# Editing an antibody against a dinitrogenase cofactor biosynthesis protein

The target is a dinitrogenase iron-molybdenum cofactor biosynthesis protein from Methanoplanus, possibly a single domain of it. The site consists largely of loops rich in glycine and charged residues, bordered by strands and helices.

Target sequence: MKVAVTSKGEDKDSVFEGRFGRTPYFLIFDTESDECKAVKNPYSEEASGVGPRAAQLLVDNSINKVITGNVGGNAASALQMAGIEVVLDRDGGSAGEVYNRNKA

Starting antibody Fv: VH: QVQLQQSGTELKKPGASVKISCKATGYDFSKRYMEWIKQRPGHGLEWIGEINAYDGDTNYNENFKGKATFTANTSSNTVYMQLSSLTSEDSAVYYCARPLRHGPGMYWGQGTLVTVSA VL: DIVMTQSQKFMSTSVGDRVSVTCKASQNNIQNLAWYQEKPGQSPKTLIYSASRRFSGVPDRFTGSASGTDFTLTITNVQSEDLAEYFCQQANDDTATFGGGTKLEIK

Co-folded model of the target and the binder:
């Protein structure tokens, strides 16, 4: 399955981003290979609507689960409607570290 | 266990600044978020913002931008909040708090009273 | 910002009673909600996280629930040590916000 992690950068050594809608990147991990690719979030700096648009980006990339630090109410609704599981992690670290402790 | 020890009471004059410390024990602090909360009598609790000790990145409540500044010293497991240009509106108890991994709940420090008076 | 409203500032009850403290969110789809207890002279402590999950060491007489934008902390079999102020907090948004608090008195 595909798992997205909110990240400040393009690789798994990048710093985890705790904000869902404002994340610069989603790192998409394939749970079978543990390989990741980066998807840029073009909406991260917009004035409004960032959460639901970020949720649509995950739908477009066939994401099954997202690991992030917080999710606004409108984004949470969009993710739920799309069947995307939300896992919260406030411990932080690198995006790879966050993926590894939550991938089970 | 997680413990947060804050610096002691501060008495300041208007226009001064103050720096409050929060020392964490019980887990590896260098990879954790730390939050700051203001409590004024009769005004409830206000979230000031947070710092990610991993990279020093900060997120401030808009109402506290320019007022509060967070820093961290990971070698001493300590975060700091500086309040600048103090006014009587800054008189409050200030808490540091460490968020729970999977939820909004927190471990709270004991609080630091700041009093600003002429 | 998401406004959290605790309309009851004071409540009075007796040992053994059941009491409910309420908190209303200004927006739908709030899941990251906590309840805190602040006893006189002590810092706040977490009772409930994720709207309904009990924090470690919290007695099972404390229960959190949600219905739409309405959140409830229910205390059954109230004990004298439950004298405290109770706050809700949301952290769904980038800026966390708190309810105004409810002071529970035990007569």
């Amino acid at each position: 399955m595909k798992v997205a992690v909110t990240s400040k950068g393009e690789d798994k050594d990048s710093v985890f981003e705790g904000r869902f809608g404002r994340t610069p990147y989603f790192l998409i991990f394939d749970t079978e290979s543990d390989e990741c690719k980066a998807v840029k979030n073009p909406y991260s700096e917009e004035a409004s609507g960032v959460g639901p648009r970020a949720a649509q980006l995950l739908v477009d990339n066939s994401i099954n689960k997202v690991i992030t630090g917080n999710v606004g109410g409108n984004a949470a609704s969009a993710l739920q409607m799309a069947g995307i599981e939300v896992v919260l992690d406030r411990d932080g670290g690198s995006a790879g570290e966050v993926y590894n402790r939550n991938k089970a | 266990q997680v413990q947060l020890q804050q610096s002691g009471t501060e008495l300041k004059k208007p226009g001064a600044s103050v720096k409050i410390s929060c020392k964490a024990t019980g887990y590896d602090f260098s990879k954790r978020y730390m939050e700051w909360i203001k409590q004024r009598p009769g005004h409830g609790l206000e979230w000031i913002g947070e710092i990610n000790a991993y990279d020093g990145d900060t997120n401030y409540n808009e109402n506290f931008k320019g007022k509060a500044t967070f820093t961290a010293n990971t070698s001493s497991n300590t975060v700091y909040m500086q309040l600048s240009s103090l006014t009587s509106e800054d008189s409050a108890v200030y808490y540091c708090a460490r968020p729970l991994r999977h939820g909004p709940g927190m471990y709270w420090g004991q609080g630091t009273l700041v009093t600003v008076s002429a | 910002d998401i406004v959290m409203t605790q309309s009851q500032k004071f409540m009075s009850t007796s040992v053994g009673d059941r009491v409910s403290v309420t908190c209303k969110a200004s927006q739908n789809n709030i899941q990251n909600l906590a309840w805190y207890q602040e006893k006189p002279g002590q810092s706040p402590k977490t009772l409930i996280y994720s709207a309904s999950r009990r924090f470690s060491g919290v007695p099972d007489r404390f229960t959190g629930s949600a219905s739409g934008t309405d959140f409830t902390l229910t205390i059954t079999n109230v004990q004298s040590e439950d004298l405290a102020e109770y706050f809700c907090q949301q952290a769904n948004d980038d800026t966390a916000t708190f309810g105004g608090g409810t002071k529970l008195e035990i007569k």

Numbering runs sequentially along each chain. None of these antibodies has been made or assayed, so structures and outcomes alike are computed. Each trial edits the working design, the best so far, and only improvements carry forward.

## Light N92Y

Light Asn92 hydrogen-bonds to the backbone of target Val71 and Gly72. If we make N92Y, do we lose affinity?

No, predicted affinity is about the same, and the working design stands. Tyrosine makes a backbone hydrogen bond to target Asn70 instead, which may offset the lost bonds.

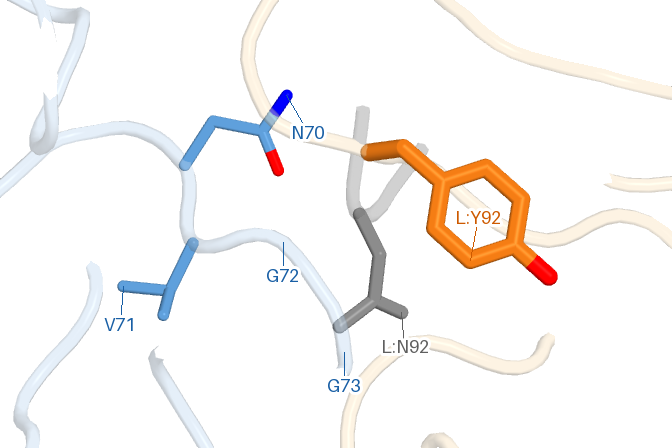
Light N92Y, with the old side chain gray, the new one orange, and target Asn70 through Gly73 blue. These views use one predicted model apiece and draw its polar contacts as dashes; the discussion ignores those that don't recur across predictions.

## Heavy R98D

Heavy Arg98 forms a salt bridge with target Asp91. Does the R98D variant gain or lose affinity?

It is predicted to lose a great deal. The complex cannot be modelled reliably, but an acid facing target Asp91 would likely turn attraction into repulsion.

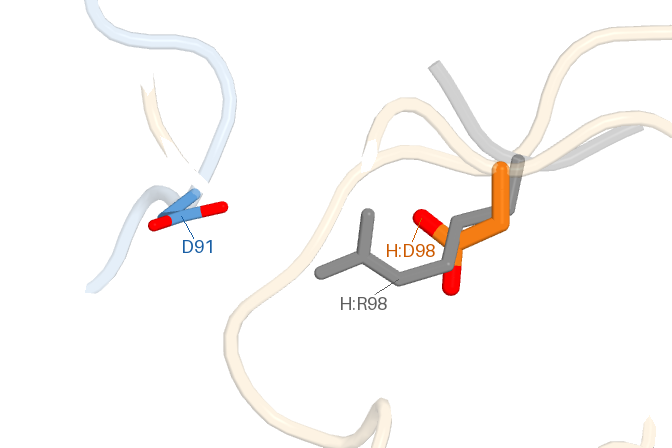
Heavy R98D beside target Asp91.

## Heavy R101N

Heavy Arg101 forms a salt bridge with target Asp89, rests against target Asp91, and hydrogen-bonds to target Arg90, Arg101 and Asn102. If R101N were the only difference, would binding remain the same?

No, predicted binding falls sharply. No dependable bound structure emerges, though asparagine is probably too short to span these partners.

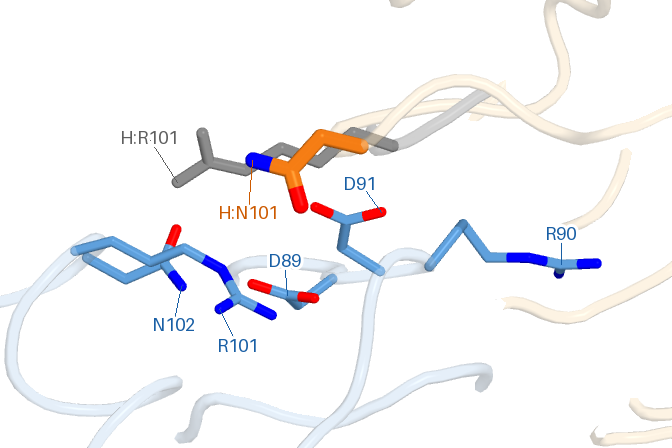
Heavy R101N with target Asp89, Arg90, Asp91, Arg101 and Asn102.

## Heavy H102N

Heavy His102 hydrogen-bonds to the backbone of target Leu88. If we make H102N, do we lose affinity?

No, modelled affinity holds about level, so histidine stays. Asparagine only grazes target Leu88, suggesting that the bond contributes little.

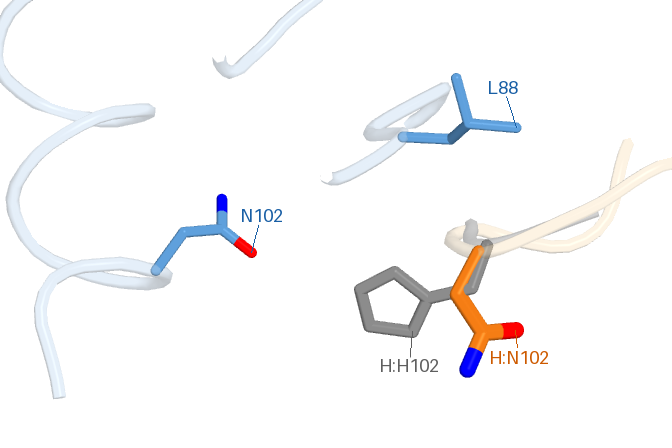
Heavy H102N near target Leu88 and Asn102.

## Heavy D57G and light N29D

Heavy Asp57 pairs with target Lys8, close to the like-charged target Glu17. Light Asn29 contacts target Gly73 and Ser77. Do D57G and N29D together gain or lose affinity?

They lose predicted affinity. Heavy Gly57 gives up the salt bridge, while light Asp29 still touches target Gly73 and hydrogen-bonds to target Ser77. The missing bridge is a plausible cause, but neither edit is isolated.

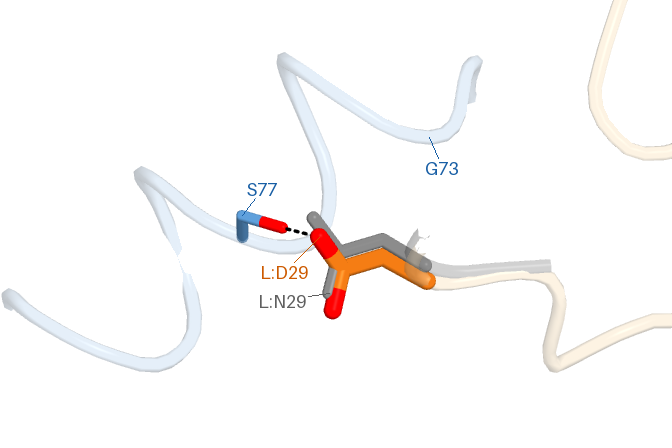
Light N29D with target Gly73 and Ser77.

## Heavy Y54N and light N92K

Heavy Tyr54 lies against target Val15 and Gly93, and light Asn92 bonds to target Val71 and Gly72. With Y54N and N92K, would binding remain the same?

No, it is expected to weaken. Heavy Asn54 retains only target Val15, and light Lys92 just brushes target Gly72. Either edit could be responsible.

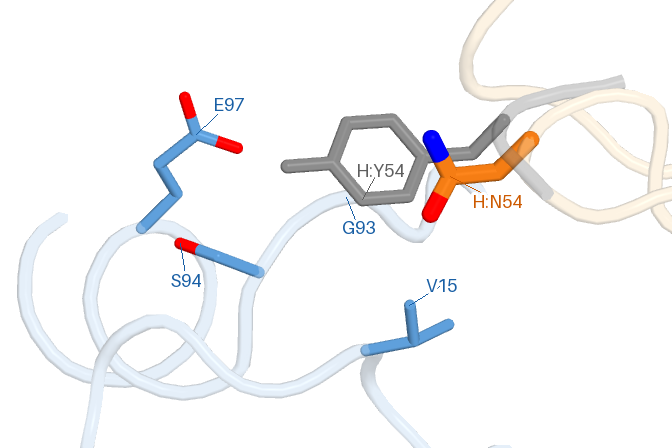
Heavy Y54N with target Val15, Gly93, Ser94 and Glu97.

## Heavy P99Y and light N28Q

Heavy Pro99 sits against target Arg90, while light Asn28 skims target Gly73. If we make P99Y and N28Q, do we lose affinity?

Yes, computed affinity falls. Light Gln28 has no lasting contact. Heavy Tyr99 still meets target Arg90, but that arginine loses its packing with heavy Tyr33 and its salt bridge with heavy Glu35. The bulky ring may disturb this pocket, although the edits are not separated.

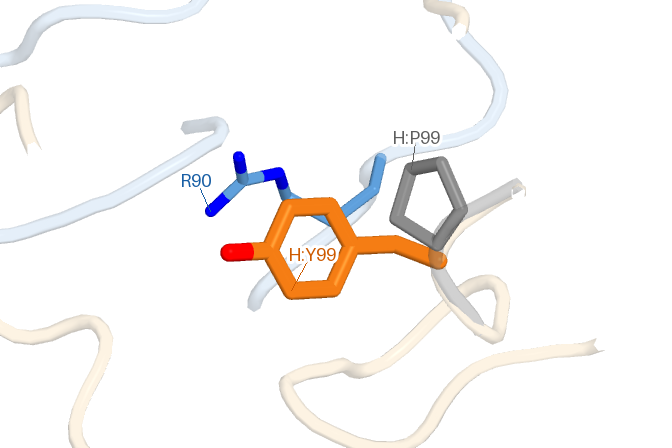
Heavy P99Y beside target Arg90.

## Heavy D57N and heavy R101K

Heavy Asp57 pairs with target Lys8, and heavy Arg101 reaches from target Asp89 to target Asn102. Does a variant with D57N and R101K gain or lose affinity?

It suffers a large predicted loss, and its placement on the target is uncertain. One edit removes a charge and the other removes arginine's branched hydrogen-bonding group, so two attachment points may weaken at once.

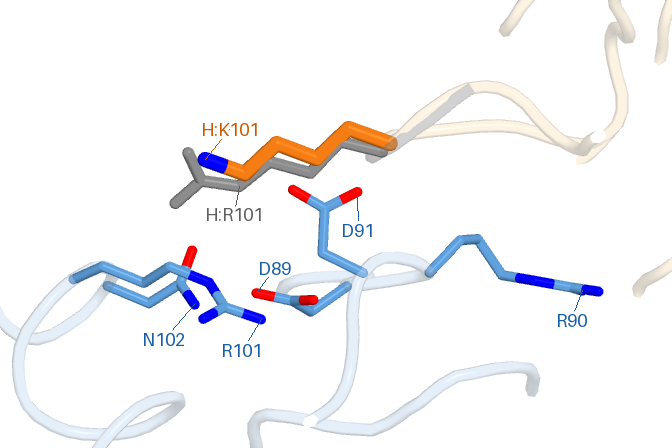
Heavy R101K with target Asp89, Arg90, Asp91, Arg101 and Asn102.

## Heavy A53L

Heavy Ala53 makes no consistent contact with the target. If A53L were the only difference, would binding remain the same?

No, predicted binding increases, and leucine joins the working design. It has no consistent contact either, and heavy Arg32 loses its salt bridge with target Asp91. Heavy Asp57 no longer sits close to target Glu17, which may ease repulsion, but the contacts offer no clear explanation.

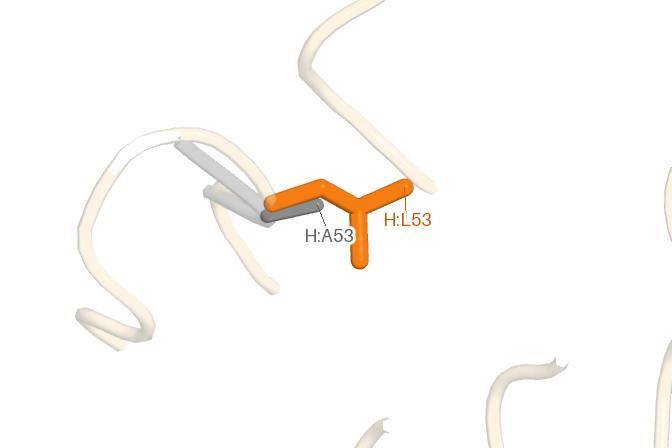
Heavy A53L, with no target residue close enough to draw.

## Heavy Y54A and light S52T

Heavy Tyr54 now covers target Val15, Gly93 and Ser94, while light Ser52 has no regular partner on the target. If we make Y54A and S52T, do we lose affinity?

No, we gain predicted affinity, and both edits carry forward. Heavy Ala54 touches only target Val15, and light Thr52 remains unengaged. Heavy Lys31 and Arg32 gain hydrogen bonds to the backbone of target Gly93 and Asp91, respectively.

A very small side chain may let these loops settle together. However, the earlier pair containing heavy Y54N also removed the ring and fared worse, and neither trial isolates this position.

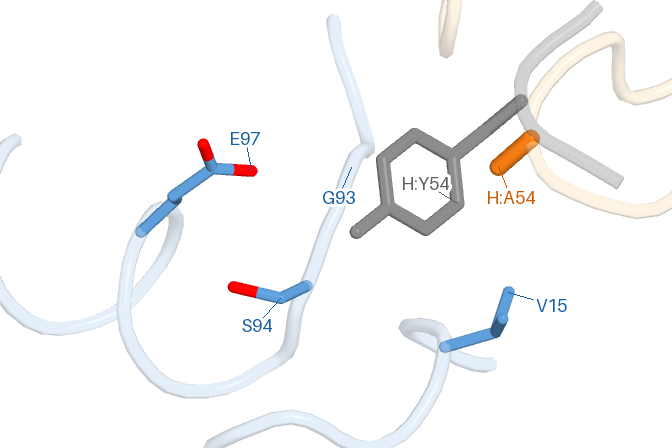
Heavy Y54A with target Val15, Gly93, Ser94 and Glu97.

## Heavy R101K

Heavy Arg101 still holds its network, including the salt bridge with target Asp89. Does R101K alone gain or lose affinity?

It loses modelled affinity. Lysine keeps the hydrogen bonds to target Arg90 and Asn102, but lacks the salt bridge and the contact with target Arg101. Since asparagine also fares worse, arginine's reach and shape seem to matter beyond its charge.

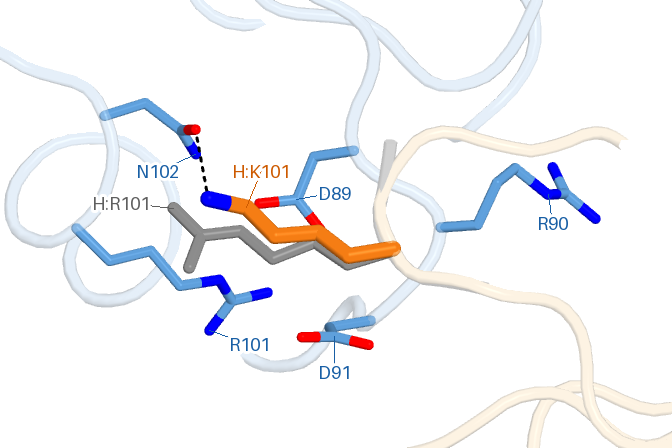
Heavy R101K among target Asp89, Arg90, Asp91, Arg101 and Asn102.

## Light N28H

Light Asn28 makes only glancing contact with target Gly73. With N28H, would binding remain the same?

Yes, it is predicted to stay about level, so asparagine remains. Histidine's contact is equally faint, which suggests a tolerant edge position.

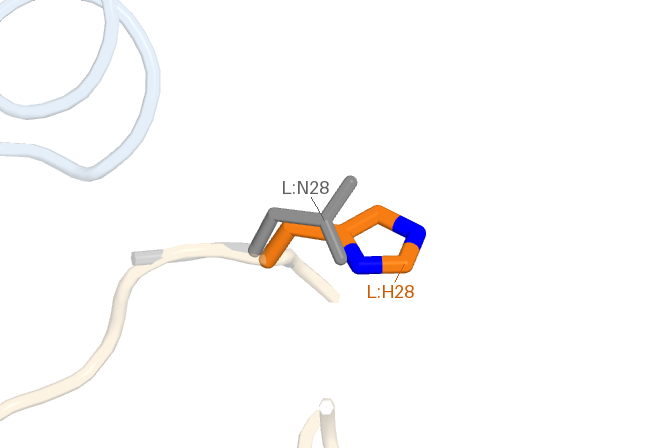
Light N28H, with no target residue near enough to show.

## Light D94L

Light Asp94 leans on target Arg19 and hydrogen-bonds to target Asn70. If we make D94L, do we lose affinity?

No, computed affinity rises, and the edit is kept. Leucine lies against target Asn70, and light Gln31 gains a hydrogen bond to the backbone of target Val86. Meanwhile, light Asn92 loses hydrogen bonds and heavy Arg101 loses its bridge to target Asp89. Leucine sheds water more easily than aspartate, which may outweigh those losses.

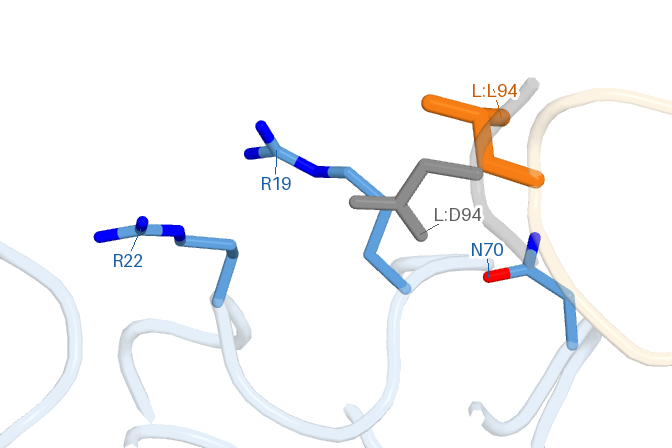
Light D94L with target Arg19, Arg22 and Asn70.

## Light T95P

Light Thr95 has no persistent target contact. Does the T95P variant gain or lose affinity?

Neither: predicted affinity is roughly conserved, and threonine stays. Proline also lacks a partner. Light Asp93 gains packing against target Val71 and Gly72, apparently to little effect.

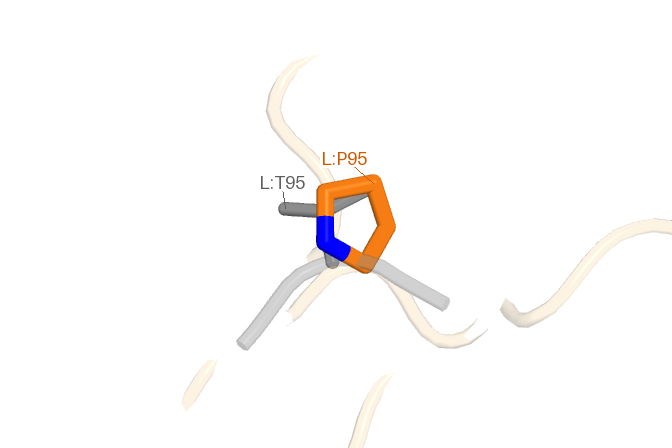
Light T95P, with no target residue within drawing range.

## Heavy P104G and light N32G

Heavy Pro104 has no stable target contact, while light Asn32 rests on target Leu88. With P104G and N32G, would binding remain the same?

No, it is predicted to increase, and both edits enter the working design. Heavy Gly104 finds no partner, light Gly32 hardly reaches target Leu88, and heavy Ala54 leaves target Val15. These contacts do not explain the gain, though glycine may relieve loop strain.

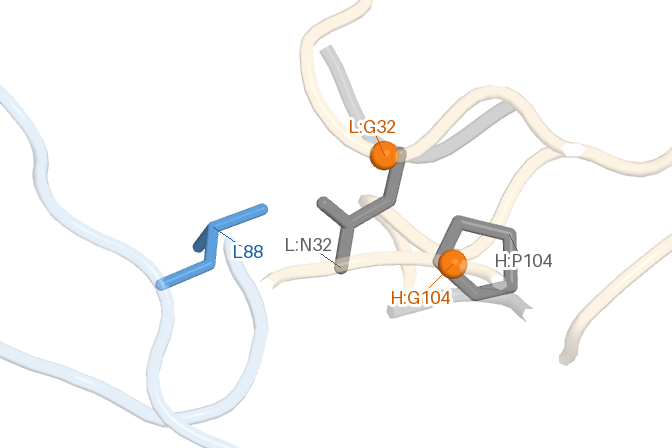
Light N32G and heavy P104G with target Leu88.

## Heavy S30T and light L94W

Heavy Ser30 does not steadily engage the target, and light Leu94 touches target Asn70. If we make S30T and L94W, do we lose affinity?

Yes, predicted affinity falls despite added contacts. Light Trp94 reaches target Arg19 as well as Asn70, and light Ala91 and Asp93 gain backbone hydrogen bonds to target Asn70. Heavy Thr30 remains unengaged. The large ring may fit awkwardly, but either edit could bear the cost.

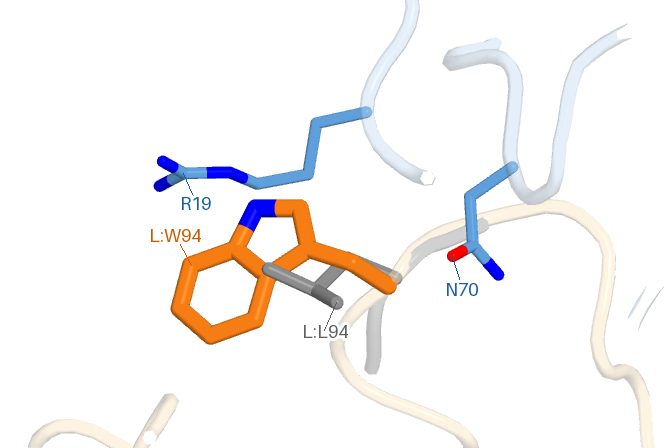
Light L94W with target Arg19 and Asn70.

## Heavy M106S and light R53K

Neither heavy Met106 nor light Arg53 maintains contact with the target. Do M106S and R53K together gain or lose affinity?

Modelled affinity changes little, and the pair is not kept. The replacements also lack regular contacts, which probably explains the tolerance.

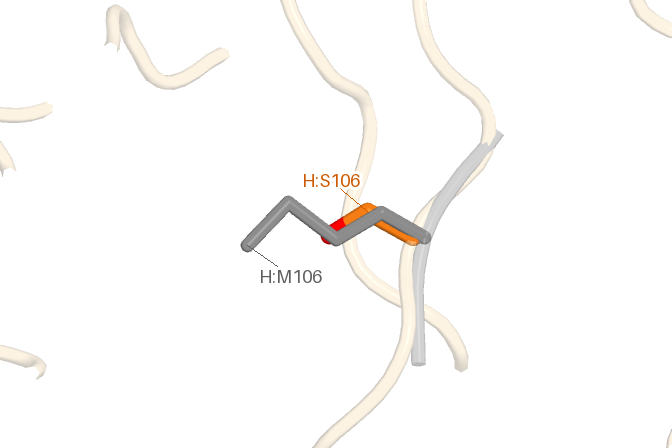
Heavy M106S, with no target residue close enough to appear.

## The final design

The best design carries heavy A53L, Y54A and P104G with light N32G, S52T and D94L. It is predicted to bind far better than the start, and its interface is modelled with confidence.

Final sequence: VH: QVQLQQSGTELKKPGASVKISCKATGYDFSKRYMEWIKQRPGHGLEWIGEINLADGDTNYNENFKGKATFTANTSSNTVYMQLSSLTSEDSAVYYCARPLRHGGGMYWGQGTLVTVSA VL: DIVMTQSQKFMSTSVGDRVSVTCKASQNNIQGLAWYQEKPGQSPKTLIYSATRRFSGVPDRFTGSASGTDFTLTITNVQSEDLAEYFCQQANDLTATFGGGTKLEIK

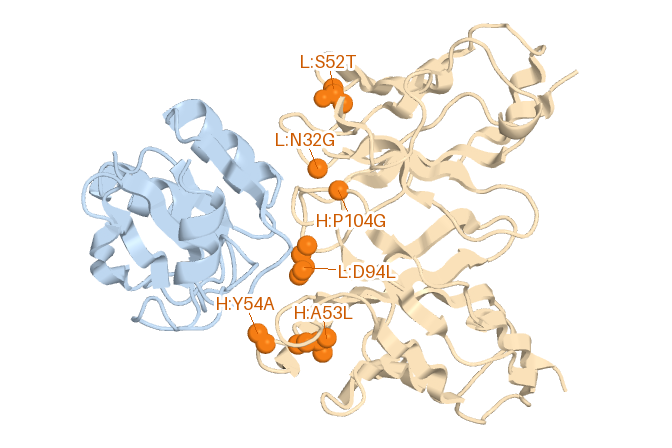
The final complex, with the target pale blue, the antibody pale orange, and side chains that differ from the start as orange spheres.

## What does this target want from a binder?

The predictions favor a heavy chain that complements the site's charges. Heavy Glu35 and Glu50 pair with target Arg90, while heavy Tyr33 and Pro99 pack around it. Heavy Asp55 and Asp57 meet target Lys8, and heavy Lys31 meets target Glu97. The clearest preferences are for arginine at heavy 98, facing target Asp91, and at heavy 101, hydrogen-bonding to the target's backbone and Asn102.

Around this core, the predictions favor leucine at heavy 53 and light 94. Small residues at heavy 54, heavy 104 and light 32 also accompany gains, though only in paired edits.

They argue against replacing either key arginine and, less certainly, against neutralizing heavy Asp57 or placing large rings at heavy 99 or light 94. Extra contacts alone do not ensure stronger predicted binding.